The binder, a nanobody, covers a surface of helices and loops on bacterial guanosine-3',5'-bis(diphosphate) 3'-pyrophosphohydrolase, where acidic side chains lie alongside histidines, tyrosines and basic residues.

Target sequence: MSTLERAIVVAARAHEGQYDKGGSAYILHPLRVMMRVCTPEQRIVAVLHDVLEDTPLTVADLAREGFPLKILAALLSLSRRDGESYEAFVVRLGDDPLAREVKLADLADNSDLTRIPSPGPADLARLSRYQQASAYLQALA

Starting binder: EVQLVESGGGLVQTGDSLRLSCAASGSISNGYSVAWFRQAPGKQRELVARVRASGAIYYADFAKVRFTISRDTAKQTVYLQMSSLRPEDTAVYYCAVYQFKDFYWGQGTQVTVSS

Here is the predicted structure of the unmutated complex.
């Protein structure tokens, strides 16, 4: 059975060499999201939540690391499908309580204005989309 | 910071083939995914095909049989091979790179298919 420490190692290796728009190491985002949630399962999902989306790792790779089906299902729920609208994605992931909690923390980190200097129209549209998603998911809780 | 330049568009006839290319430059992180989208006049931009960082490939239903997406990672180039073109394939075709919760777009290349 894989631990939180193992999840952190996997995420850090997978995101190595990746940077956010501000030039900071991308791994800092999953780590901040992990720190916003409380349970061990939530933290494992949080630190891994972008691995399937942004890295070459697959769900099979994560299964070989020993992560249980509940974790893998939440990670798959948190991965937007090809051709899926953002709204449909948010509705779908909201049906998984573990994914929902992690997504709320993810949206909070993505909406942090202190890391969005001089936001343009695209940034404002993304913020509005994140606020709508957060409201929807909070109403399900 | 990421720049995408599409090429290979043009005017062709029904039944023709066409190969679109997209050259990527700038700071691209490991494990990015690439896609082709298209936008016909008066329509919403729609996904044609995507290659994920894992190598997994997706095609929209209209593209499954007739179009092939591929990438040359050494050249940072992605291709869309289009065969058996039809007038309804007429659109501006956009290359896109997905990184960190967003798409970065090229300027687009026009494909026009006449009867």
């Amino acid at each position: 059975m894989s631990t939180l420490e193992r999840a952190i190692v996997v995420a850090a290796r997978a995101h190595e060499g990746q940077y956010d728009k501000g030039g900071s190491a991308y791994i800092l985002h999953p780590l901040r999201v992990m720190m916003r949630v409380c349970t061990p399962e939530q933290r494992i999902v949080a630190v891994l939540h972008d691995v399937l989306e942004d890295t070459p790792l697959t769900v099979a790779d994560l299964a070989r690391e020993g992560f249980p089906l509940k974790i893998l299902a939440a990670l798959l729920s948190l991965s937007r499908r090809d051709g899926e609208s953002y709204e449909a994605f948010v509705v779908r992931l909201g049906d998984d309580p573990l994914a929902r909690e992690v997504k709320l923390a993810d949206l909070a980190d993505n909406s942090d204005l202190t890391r969005i200097p001089s936001p343009g129209p695209a940034d404002l549209a993304r913020l509005s989309r994140y606020q709508q998603a957060s409201a929807y998911l909070q109403a399900l809780a | 910071e990421v720049q995408l330049v599409e090429s290979g568009g043009g005017l062709v006839q029904t039944g023709d083939s066409l190969r679109l290319s997209c050259a990527a430059s700038g700071s691209i992180s490991n494990g990015y995914s690439v896609a082709w989208f298209r936008q016909a006049p008066g329509k919403q931009r729609e996904l044609v095909a995507r290659v994920r960082a894992s190598g997994a490939i997706y095609y929209a239903d209209f593209a499954k049989v007739r179009f092939t997406i591929s990438r040359d990672t050494a050249k940072q180039t992605v291709y869309l091979q289009m065969s058996s073109l039809r007038p309804e394939d007429t659109a501006v075709y956009y290359c896109a790179v997905y990184q960190f919760k967003d798409f970065y777009w090229g300027q687009g290349t026009q494909v026009t298919v006449s009867s």

Nothing here is measured: all structures and effects on binding are a model's predictions. Numbering is sequential along each chain, not by an antibody scheme. Each trial mutates the reference, the best binder so far, initially the starting design.

## Trial 1

Binder S29 rests on target Q18, R52 pairs with target E53 and D82, D102 pairs with target R126, and Y104 grazes target K21. How is binding affected by S to F at position 29, R to G at 52, D to L at 102 and Y to R at 104?

Result: Very negatively, the model predicts, with no reliable pose. Lost salt bridges may contribute.

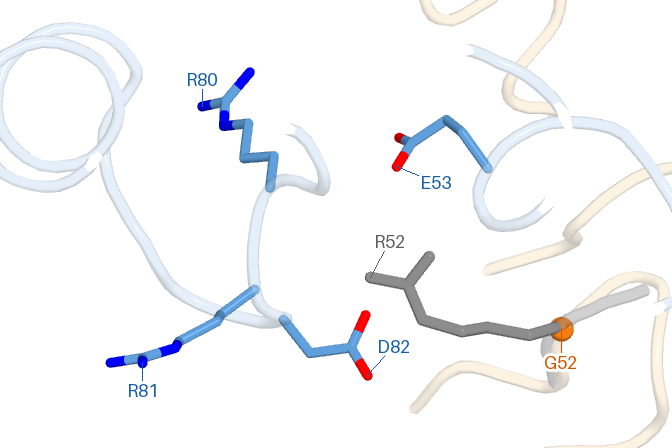
R to G at 52 is overlaid on the reference pose, old side chain gray and new orange, with target E53, R80 and D82 blue. Here and below, any dashes link polar atoms that lie close in one sampled model; the text follows the consensus of the predictions, so the two can differ.

## Trial 2

Binder N30 hydrogen-bonds through its backbone to target Q18, R50 pairs with target D82, and S54 skims target T55, P56 and T58. Do N to L at position 30, R to H at 50 and S to D at 54 improve complementarity?

Result: No, predicted binding worsens greatly, and placement is uncertain. A more negative CDR2 probably suits this acidic patch poorly.

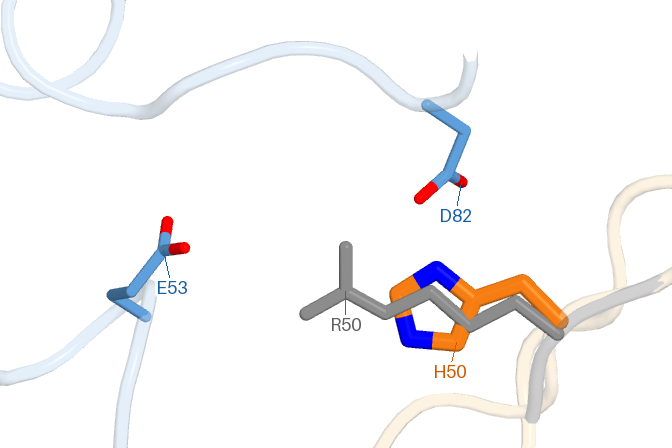
R to H at 50 is overlaid on the reference pose near target E53 and D82.

## Trial 3

Binder S29 and F100 meet target Q18, with F100 also against target Y19 and Y26; binder G31 and Y104 make glancing contacts. Can you say whether S to M at position 29, G to S at 31, F to K at 100 and Y to T at 104 raise binding?

Result: They don't; predicted binding falls sharply, without a dependable pose. Placing a charge against the target's tyrosines may be costly.

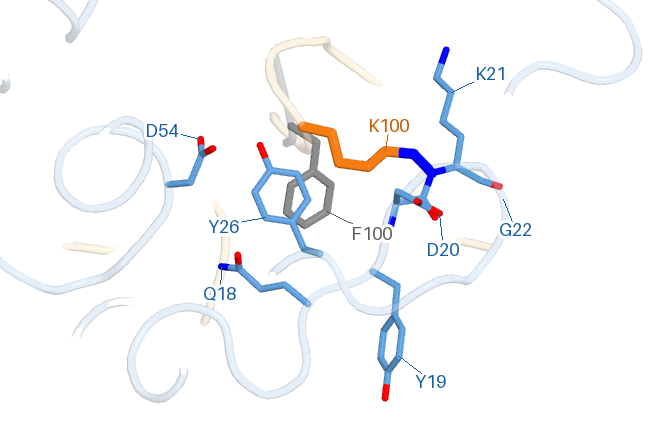
F to K at 100 appears with target Q18, Y19, K21 and Y26.

## Trial 4

Binder S29 touches target Q18, G31 brushes target D54 through P56, and A53 rests on target T55. In your opinion, do S to F at position 29, G to P at 31 and A to P at 53 push affinity up or down?

Result: Up, as modelled, and this becomes the reference. Binder F29 covers target Q18 and Y19, P31 meets target P56, and P53 lies along target D54 through P56. Binder R50 gains a salt bridge to target E53, while binder N30 loses its hydrogen bond. Broader packing and stiffer loops probably help, though no mutation can be credited alone.

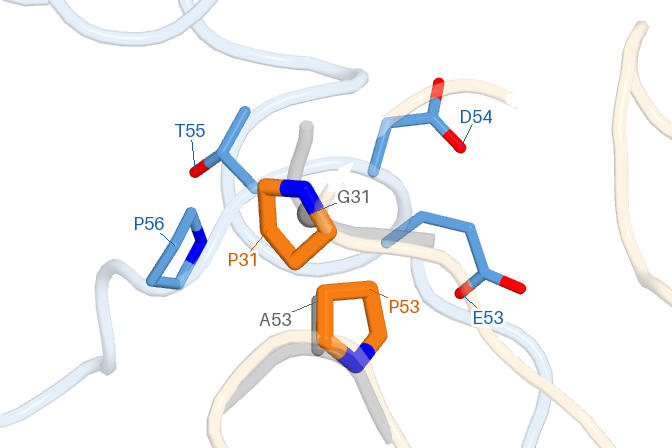
A to P at 53 and G to P at 31 appear with target D54, T55 and P56.

## Trial 5

Binder P53 lies against target D54, T55 and P56. How is binding affected by P to G at position 53?

Result: Negatively, by prediction. Binder G53 only grazes target P56, and binder R50 loses its bridge to target E53. The proline ring likely supplies both contact surface and loop rigidity.

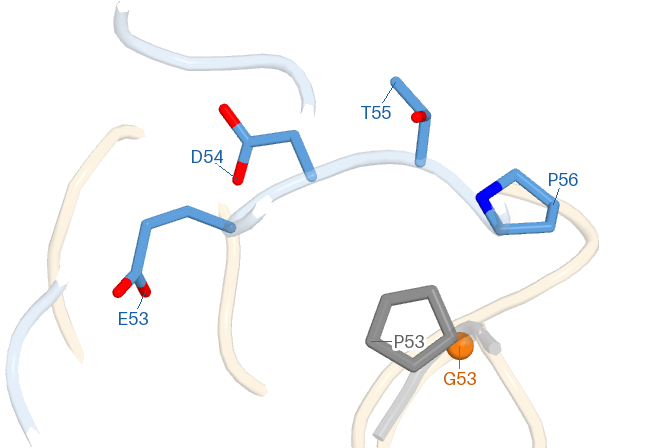
P to G at 53 appears with target E53 through P56.

## Trial 6

Binder F29 touches target Q18 and Y19, Y58 target D82, and Y98 target E53. Do F to W at position 29, Y to K at 58 and Y to K at 98 improve the fit?

Result: No, computed binding is far worse, with no trustworthy pose. Lysines near acids may not replace aromatic packing, or tryptophan may crowd the site.

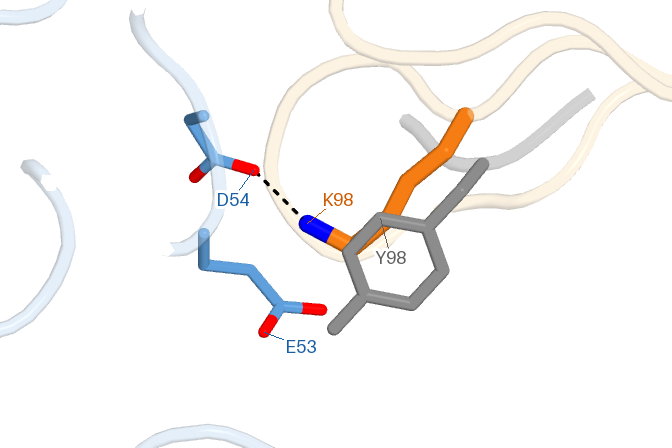
Y to K at 98 appears with target E53 and D54.

## Trial 7

Binder R50 and Y58 engage target D82, and F100 now touches target D20 and K21. Binder K101 bridges target D50 and D106 and hydrogen-bonds to target H29 and H49. Would you say R to N at position 50, Y to R at 58, F to M at 100 and K to H at 101 raise binding?

Result: They don't; expected binding drops steeply, and the pose is unresolved. Histidine, shorter and mostly neutral, probably cannot replace lysine between the acids.

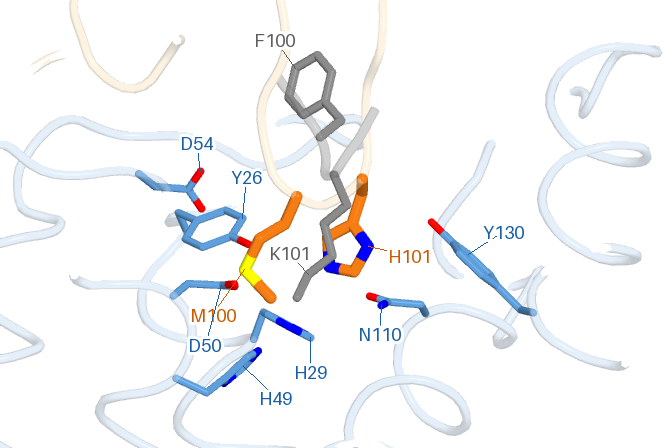
K to H at 101 and F to M at 100 are overlaid on the reference pose near target Y26, H29, H49 and D50.

## Trial 8

Binder Y32, in CDR1, has no lasting target contact. Do you think Y to F at position 32 moves affinity up or down?

Result: Up, by a large predicted margin, giving a new reference. Binder F32 makes no stable contact either, but F29 shifts from target Y19 onto Y26 and D54, and binder F100 regains target Y26. Binder R50 loses its bridge to target E53. Removing the hydroxyl may act indirectly, letting the loops settle differently.

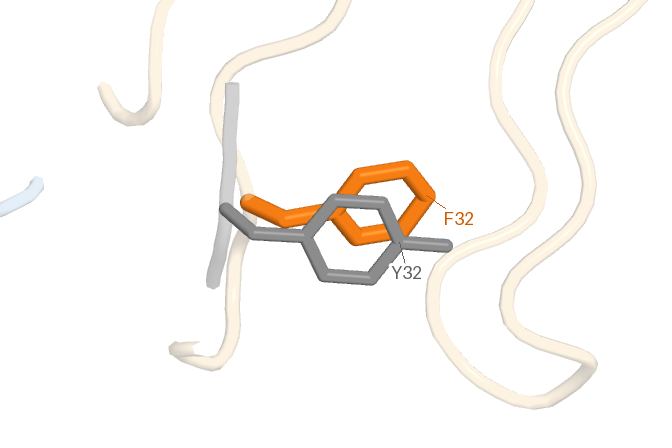
Y to F at 32 appears with no target residue near enough to draw.

## Trial 9

Binder S54 now rests on target P56, D102 pairs with target R129, and Y104 skims target K21 and R126. How does binding respond to S to G at position 54, D to F at 102 and Y to F at 104?

Result: Very negatively in the model, which cannot place the binder reliably. Removing an acid beside the target's arginines is a plausible cause.

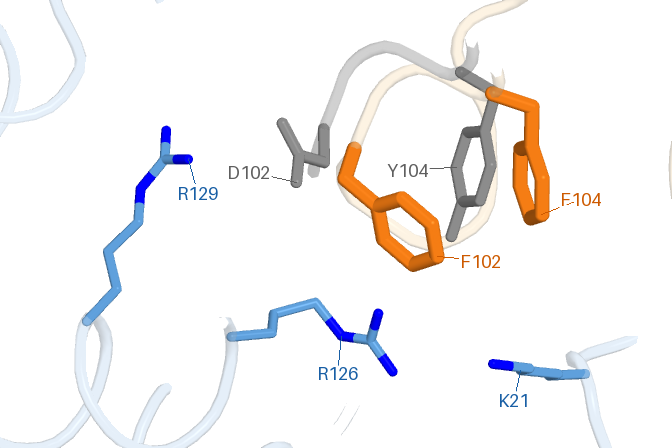
D to F at 102 and Y to F at 104 appear with target K21, R126 and R129.

## Trial 10

Binder D102 forms a salt bridge with target R129. Does D to E at position 102 improve complementarity?

Result: No, predicted binding worsens greatly. Binder E102 lies against target R126 without a salt bridge, and binder F29 slips from target Y26 and D54 back to Y19. In this loop, the extra methylene seems to misplace the charge.

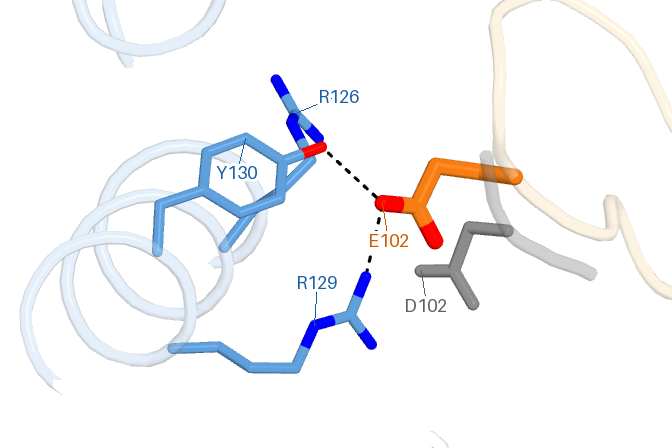
D to E at 102 appears with target R126, R129 and Y130.

## Trial 11

Binder Y58 touches target D82, D102 pairs with target R129, and Y104 brushes target K21 and R126. Can you tell whether Y to I at position 58, D to I at 102 and Y to L at 104 raise binding?

Result: They don't; modelled binding is much lower, with no convincing pose. Aliphatic side chains presumably offer these charged partners little.

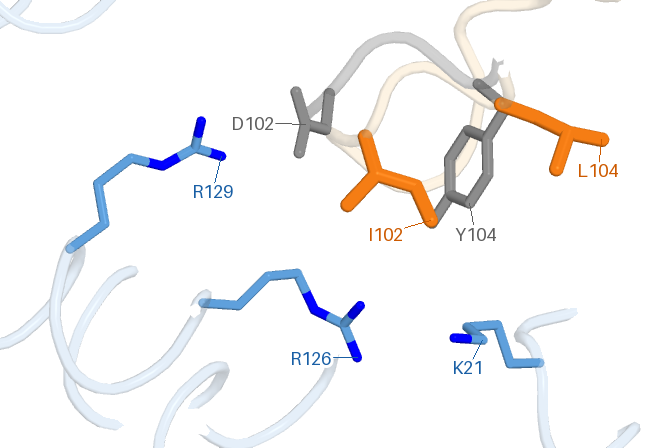
D to I at 102 and Y to L at 104 appear with target K21, R126 and R129.

## Trial 12

Binder P31 and S54 both touch target P56, while D102 pairs with target R129. In your view, do P to L at position 31, S to I at 54 and D to E at 102 push affinity up or down?

Result: Far down, by prediction, leaving the pose uncertain. The glutamate, harmful alone, may be enough, and bulk around target P56 could add strain.

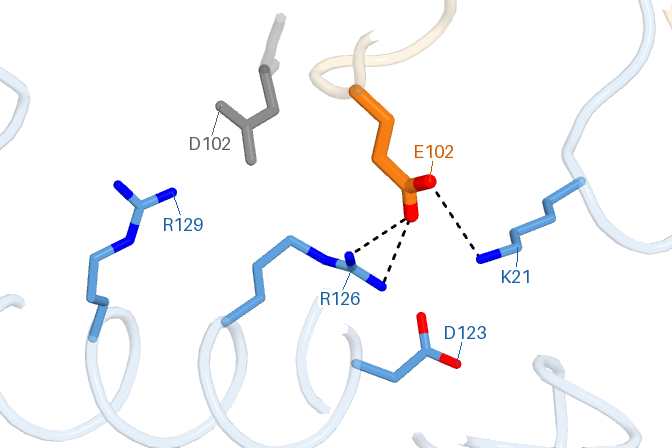
D to E at 102 appears with target K21, D123, R126 and R129.

## Trial 13

Binder F29 covers target Q18, Y26 and D54, F32 lacks a regular partner, and Y98 hydrogen-bonds to target E53. How is binding affected by F to S at position 29, F to Y at 32 and Y to G at 98?

Result: Very negatively, as computed, and the pose shifts. Binder S29 bonds to the backbone of target G17, Y32 meets target Q18, and G98 loses contact. Removing two rings while restoring the hydroxyl likely undoes favorable packing.

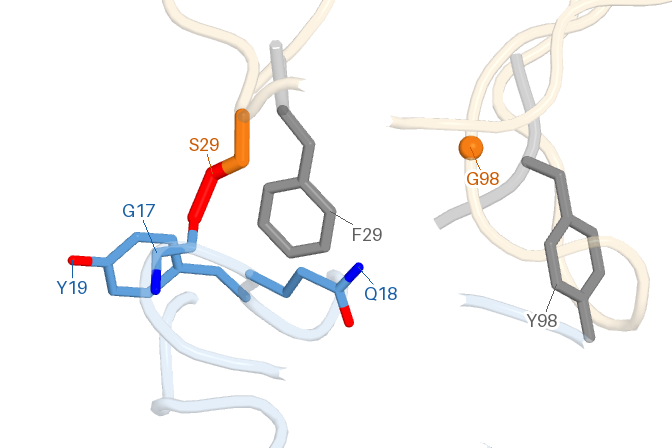
F to S at 29 and Y to G at 98 appear with target G17, Q18 and Y19, the old binder overlaid on the new pose.

## Trial 14

Binder F29 and F100 share target Y26, Y98 bonds to target E53, and Q99 grazes target D54. Do F to T at position 29, Y to K at 98, Q to K at 99 and F to W at 100 improve the fit?

Result: No, expected binding is far worse. Binder K98 pairs with target E53 and W100 keeps its predecessor's partners, but binder T29 and K99 hold nothing steadily, and K101 loses its bond to target H49. These losses may outweigh the new charge pairing.

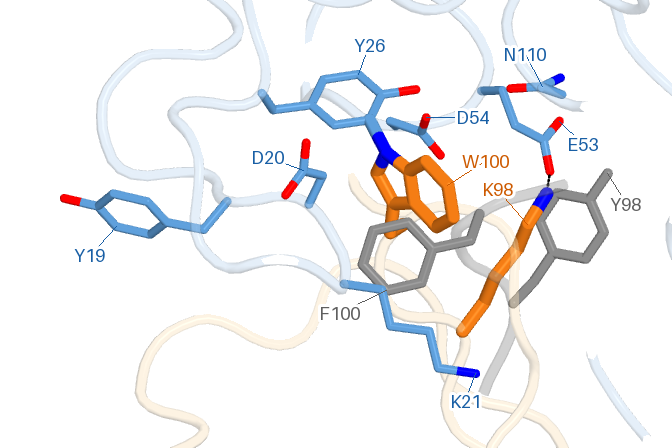
F to W at 100 and Y to K at 98 appear with target D20, K21, Y26 and E53.

## Trial 15

Binder S27 and V34 lack lasting target contacts, F100 touches target D20, K21 and Y26, and D102 pairs with target R129. Would you say S to H at position 27, V to A at 34, F to A at 100 and D to E at 102 raise binding?

Result: They do, the model predicts, and this becomes the reference. Binder H27 rests on target Y19 and hydrogen-bonds to its backbone. Binder A100 still touches target Y26, and its backbone bonds to target D54. Binder E102 forms salt bridges with target K21 and R126, and binder R50 regains target E53. The small alanine perhaps lets glutamate reach partners it misses alone, though no trial isolates this.

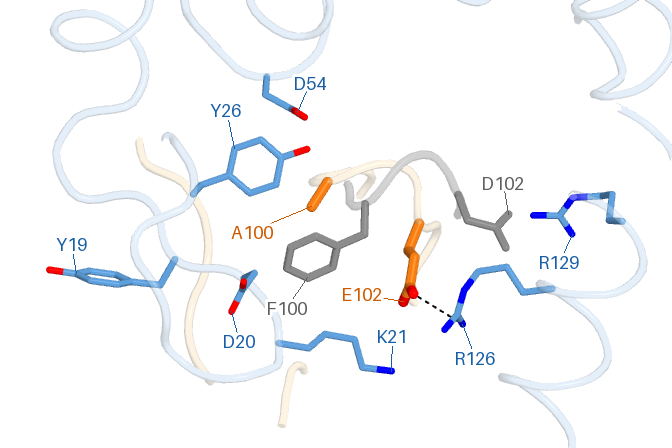
F to A at 100 and D to E at 102 appear with target K21, Y26, D54 and R126.

## What does this target want?

The best design comes from trial 15 and retains the mutations of trials 4 and 8. Its predicted binding is far better than the starting binder's, with a confidently modelled interface.

Final binder: EVQLVESGGGLVQTGDSLRLSCAASGHIFNPFSAAWFRQAPGKQRELVARVRPSGAIYYADFAKVRFTISRDTAKQTVYLQMSSLRPEDTAVYYCAVYQAKEFYWGQGTQVTVSS

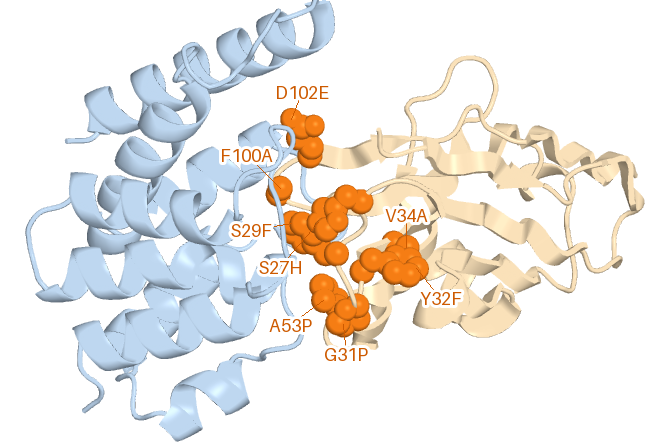
The whole final complex shows the target pale blue, the binder pale orange and the mutated side chains as orange spheres.

The predictions favor positive binder side chains facing the target's acids: R50 and R52 at target E53 and D82, and K101 at target D50 and D106. They also favor an acid at binder position 102, facing the basic patch, with its best length depending on the accompanying mutations.

For packing, they favor binder H27 on target Y19, F29 on target Q18, Y26 and D54, prolines at 31 and 53 along target D54 through P56, and binder L47 and Y58 on target D82. Binder position 32 does better with phenylalanine than tyrosine, and 100 can be as small as alanine.

They disfavor stripping these charges, shrinking binder F29, putting glycine at binder position 53, or lengthening binder D102 alone. Only positions 32, 53 and 102 are tested singly, so the other preferences are inferred from contacts and grouped mutations.